Antibody variants against a Microgenomates transcriptional regulator

The target was a two component transcriptional regulator of the winged helix family, from the Microgenomates group.

Target sequence, possibly a single domain: MYKILVAEDDKLLANAYKVKLAREGYDVLIAADGNEVISTIDNFVPDLIVLDLIMPKTDGFLVLEHLKKSDKWKNVPVLVSSNLSQSEDIVRATKLGADDYIVKSDLSMKVLGDKIKALLLKKGTPKP

Starting antibody Fv, numbered sequentially along each chain: VH: EVQLVQSGAEVKKPGESLKISCKGSGYDPAFNDVGWVRQMPGKGLEWMGMILPVASAKRYSPSFQGQVTISADKSITTAYLQWSSLKASDTAMYYCARVDDLDTSNVLDPWGQGTLVTVSS VL: DIVMTQTPLSSPVTLGQPASISCRSSQSLVNVNGYNDLSWLQQRPGQPPRLLIYKASDRFSGVPDRFSGSGAGTDFTLKISRVEAEDVGVYYCMQDLDGTHTFGGGTKVEIK

The complexes were modeled, so all structures and binding outcomes are predictions rather than measurements.

The first step, heavy S105->D with light N33->R, gave a large predicted gain and became the running best. Light N33 had hydrogen-bonded to target D114 and rested against K117. The longer arginine kept the K117 contact, formed salt bridges with target E24 and D114, and hydrogen-bonded to the G113 backbone. Heavy 105 went from grazing target K110 to having no stable contact, so the arginine seemed the likelier contributor, though it was not tested alone.

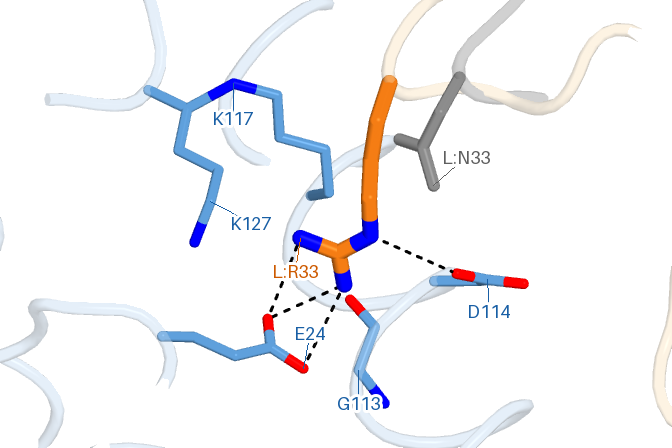
Light N33->R, with the old side chain gray, the new one orange, and target residues including E24, G113, D114 and K117 blue. In every panel, a dashed line is a polar contact in that particular model; the text follows the consensus of the predictions, so the two can differ.

Heavy F31->Y with light L97->Y came out behind in the prediction. Heavy F31 had lain against target A16 and V19, a nonpolar helical patch. Tyrosine kept A16 but traded V19 for a hydrogen bond to target N15, while light 97 lost its faint contact with target K110. Either change could have been responsible.

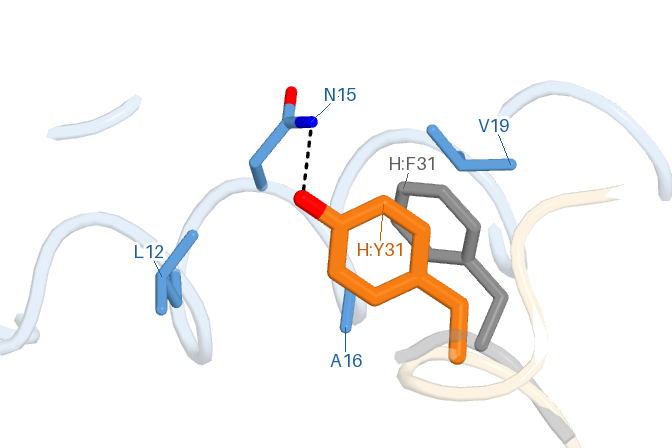
Heavy F31->Y beside target L12, N15, A16 and V19.

Heavy R59->S with light D96->Q ranked far worse. Heavy R59 had lain along a target loop, touching D106 and S108 and hydrogen-bonding to the L107 backbone, while light D96 sat against target K110. The variant could not be placed reliably, but serine would plausibly fall short of the loop, and glutamine removed a negative charge beside the lysine.

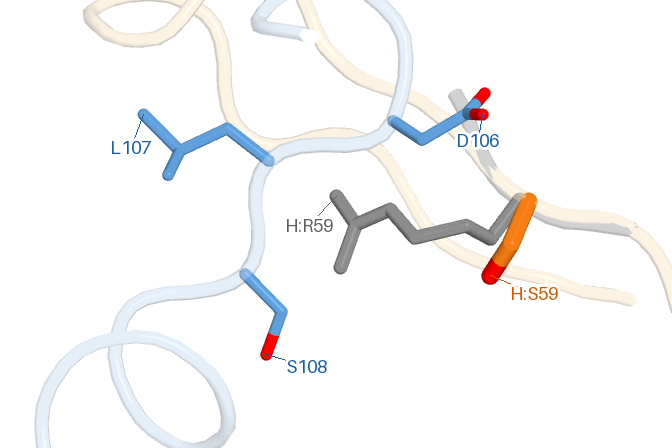
Heavy R59->S, overlaid on the earlier pose, with target D106, L107 and S108.

A large predicted loss followed heavy N106->Q with light D96->W. Both original residues had touched target K110. Larger side chains may have crowded that lysine, though the model gave no dependable arrangement in which to check.

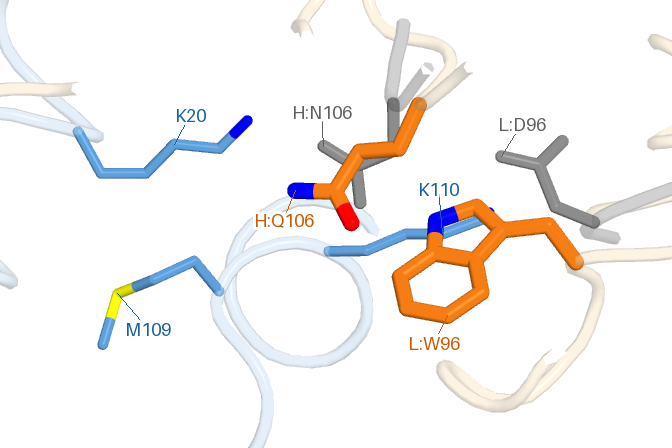
Heavy N106->Q and light D96->W with target K20, M109 and K110.

Light D96->S with light G99->L made a much poorer predicted binder, again of uncertain placement. Serine removed the acid beside target K110, and leucine added bulk where glycine had only brushed target K110 and V111. Lost charge, crowding or an altered loop shape were all possible causes.

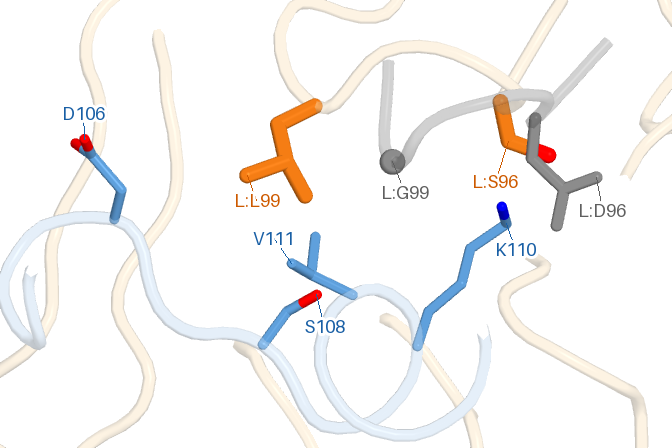
Light G99->L and D96->S with target D106, S108, K110 and V111.

Heavy A57->R with light V32->R came out far behind in the prediction. The alanine had fitted against target loop residues S105, D106 and L107, and the valine against target helix residues D114, K117 and A118. No trustworthy complex emerged; perhaps one or both sites lacked room for a long, charged side chain.

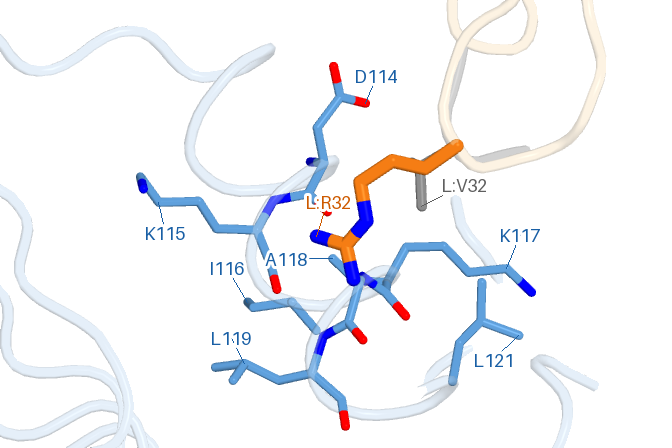
Light V32->R, overlaid on the earlier pose, near target D114, K117, A118 and L121.

Heavy R59->K with light D96->N ranked far worse, leaving the first step's design as the running best. Lysine preserved the charge but made no lasting contact with the target loop, and asparagine only grazed target K110. Elsewhere, heavy D105 gained a salt bridge to target K20 but approached the like-charged E24. The loss suggested a need for arginine's reach and hydrogen bonding, the light D96 carboxylate, or both.

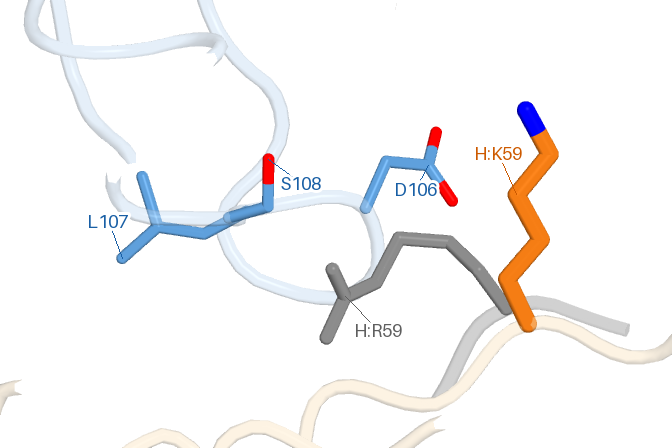
Heavy R59->K beside target D106, L107 and S108.

Heavy F31->E with heavy N106->D produced a predicted gain, and both were carried forward. Glutamate kept contact with target A16, released V19 and hydrogen-bonded to N15. Heavy D106 touched target K110 as the asparagine had. An acid beside that lysine may have helped, although no salt bridge appeared and the two effects were not separated.

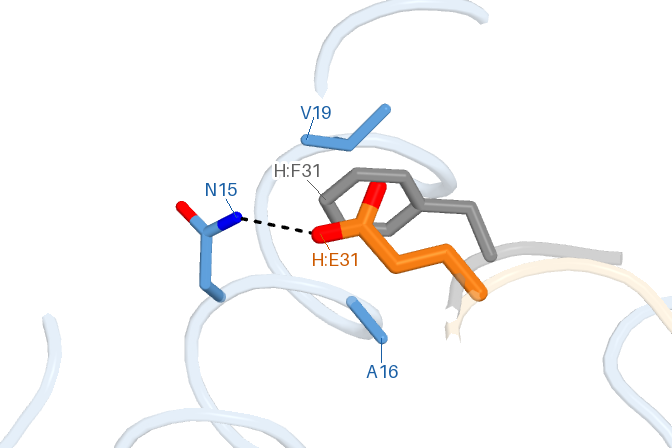
Heavy F31->E beside target N15, A16 and V19.

Heavy P29->F with light R33->Y ranked better and became the running best. Heavy 29 made no persistent target contact in either form. Light Y33 gave up the salt bridges but hydrogen-bonded to target E24 and the G113 backbone while resting against K117. A positive charge thus appeared dispensable here, though the contacts did not clearly explain the gain.

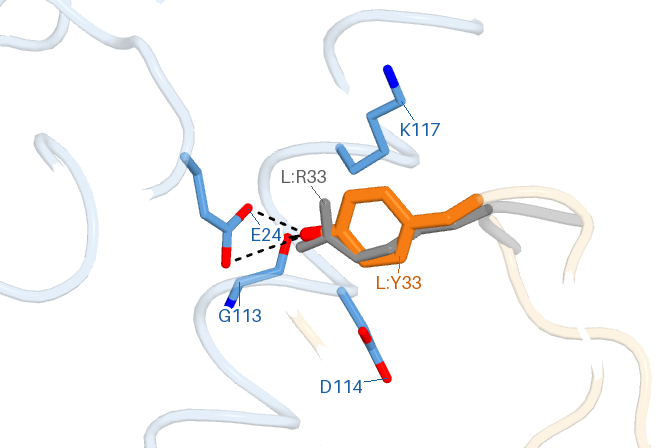
Light R33->Y among target E24, G113, D114 and K117.

Heavy E31->L with light Y33->N brought a large predicted loss. Leucine exchanged the hydrogen bond to target N15 for contact with V19, keeping A16. The short asparagine still touched target K117 but reached neither E24 nor G113, and heavy D101 now lay near the like charge of target E24. Read with the first step, this suggested that reach at light 33 mattered.

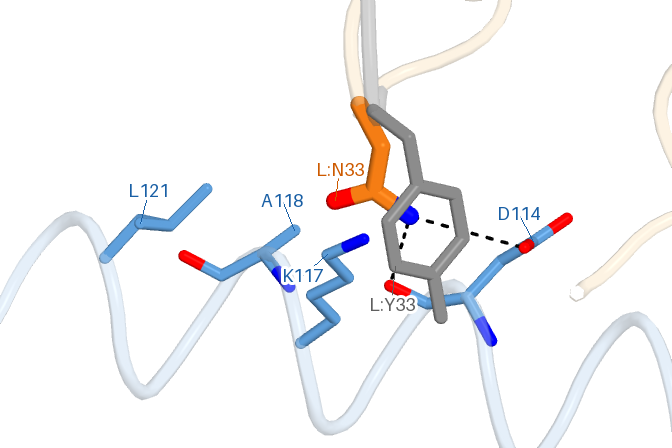
Light Y33->N, with the old binder overlaid on the new pose, near target D114, K117, A118 and L121.

Heavy E31->F, heavy D105->S and light D37->Y together came out ahead in the prediction, and all were kept. Phenylalanine spread over target L12, N15, A16 and V19, a mostly nonpolar surface suited to a ring. Light Y37 replaced a salt bridge to target K110 with packing against it, while heavy 105 lost a marginal contact there. Heavy framework residue K74 also met target L12, and light D98 no longer sat near the like-charged target D114. No single substitution could be credited.

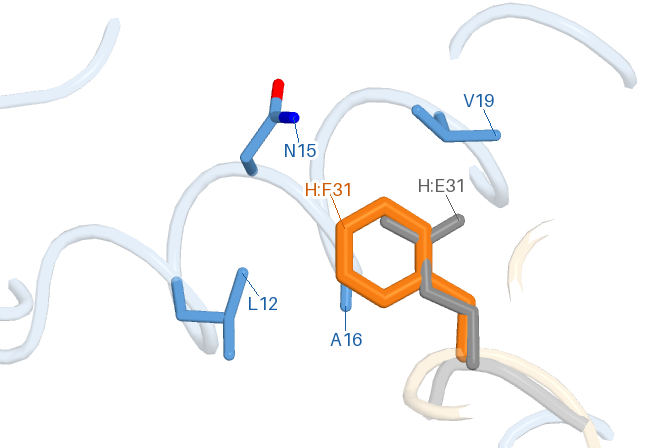
Heavy E31->F beside target L12, N15, A16 and V19.

With heavy D101->P and light V32->L, the design ranked far worse and had no reliable placement. Heavy D101 had formed a salt bridge with target K20 and a backbone hydrogen bond to R23, despite lying near E24. Proline removed the charge and may have distorted the loop, while leucine may have been too large against target D114, K117 and A118.

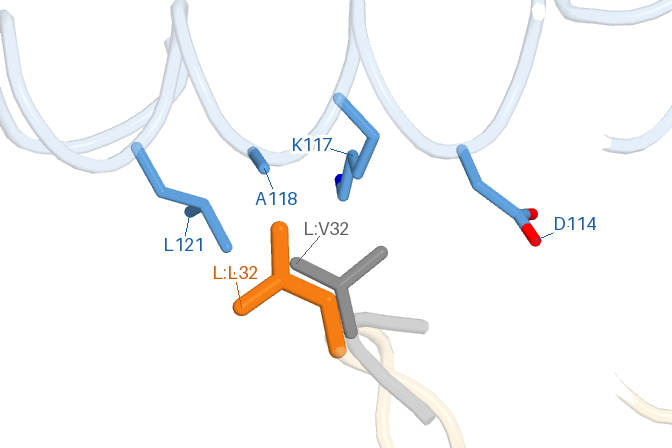
Light V32->L, overlaid on the earlier pose, with target D114, K117, A118 and L121.

Heavy K58->D, heavy R59->W and light L97->K yielded a much poorer predicted binder. Heavy K58 and light L97 had only skimmed the target, whereas heavy R59 had touched target D106 and hydrogen-bonded to the L107 backbone. Losing the arginine was the simplest explanation, but the modeled complex was too uncertain to confirm it.

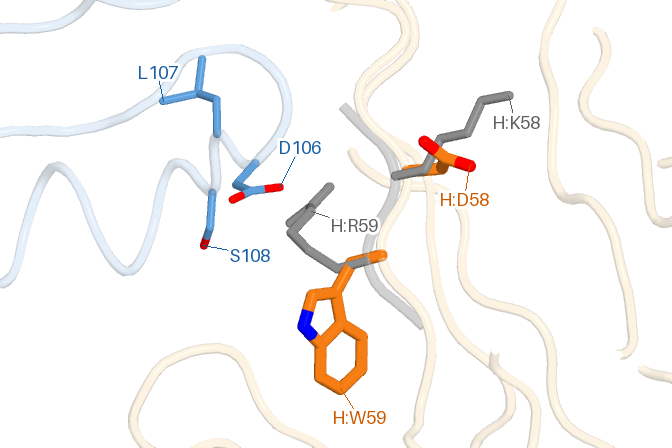
Heavy R59->W and K58->D, overlaid on the earlier pose, with target D106, L107 and S108.

Light Y33->N with light Y37->D fell far behind in the prediction. Light N33 hydrogen-bonded to target D114 and touched K117 but lost E24 and G113, and neighboring light N31 lost its hydrogen bond to target D114. Light D37 recovered its salt bridge with target K110, which apparently did not compensate.

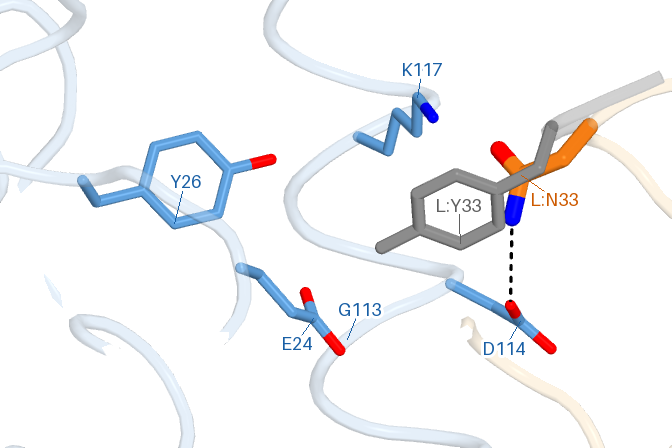
Light Y33->N among target E24, G113, D114 and K117.

Heavy D106->E with light Y33->K led to a large predicted loss, with no well-defined complex. Glutamate lengthened the acid beside target K110, and flexible lysine replaced a ring that had fitted against target E24, G113, D114 and K117. Both had charges complementary to nearby target residues, so geometry probably mattered too.

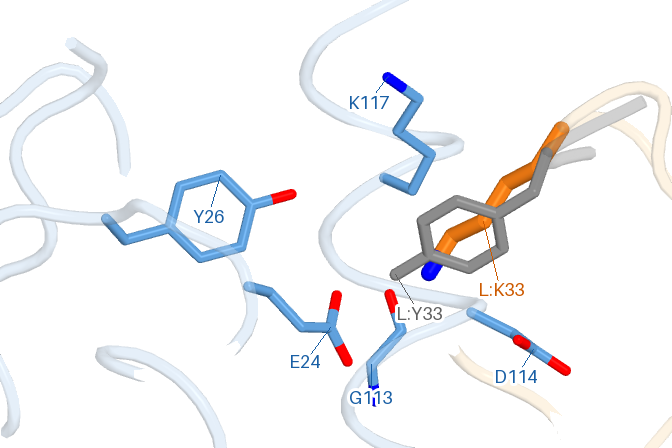
Light Y33->K, overlaid on the earlier pose, near target E24, G113, D114 and K117.

Light Y33->W with light Y37->W ranked worse than the running best. Light W33 touched target E24 and K117 and hydrogen-bonded to D114, but lacked tyrosine's hydrogen bonds to E24 and G113. Light W37 scarcely reached target K110. The larger rings seemed to fit less well at one or both sites.

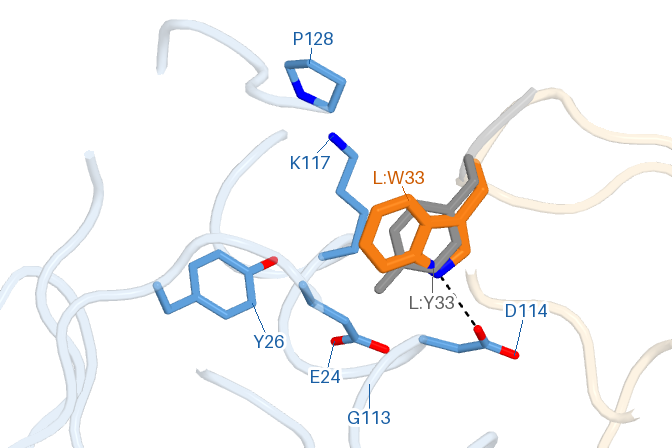
Light Y33->W among target E24, G113, D114 and K117.

The best design overall came from the eleventh step and ranked far better than the start, differing from it by heavy P29->F, heavy N106->D, light N33->Y and light D37->Y.

Its sequence was: VH: EVQLVQSGAEVKKPGESLKISCKGSGYDFAFNDVGWVRQMPGKGLEWMGMILPVASAKRYSPSFQGQVTISADKSITTAYLQWSSLKASDTAMYYCARVDDLDTSDVLDPWGQGTLVTVSS VL: DIVMTQTPLSSPVTLGQPASISCRSSQSLVNVYGYNYLSWLQQRPGQPPRLLIYKASDRFSGVPDRFSGSGAGTDFTLKISRVEAEDVGVYYCMQDLDGTHTFGGGTKVEIK

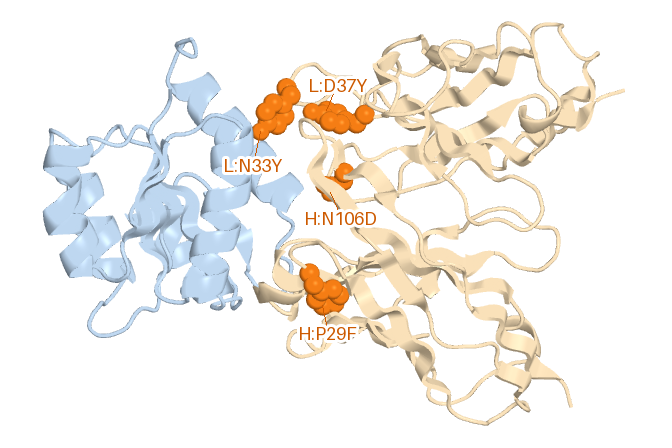
The whole final complex, with the target pale blue, the binder pale orange and side chains that differ from the start as orange spheres.

Substitutions always came in groups, so preferences at single positions remained inferences. The predictions favored tyrosine at light 33, reaching target E24 and the G113 backbone, beside a compact valine at light 32. Around target K110 they favored aspartates at light 96 and heavy 106, with tyrosine at light 37. The target loop around L107 was best served by arginine at heavy 59 and a small residue at heavy 57. Nonpolar heavy F31, L52 and V54 covered the target's hydrophobic surface, although heavy 31 also tolerated glutamate, and heavy D101 supplied an acid for target K20. The predictions disfavored designs that replaced heavy R59 or light D96, put asparagine, lysine or tryptophan in place of light Y33, placed proline at heavy 101, or added bulk at heavy 57, heavy 106, light 32 or light 99.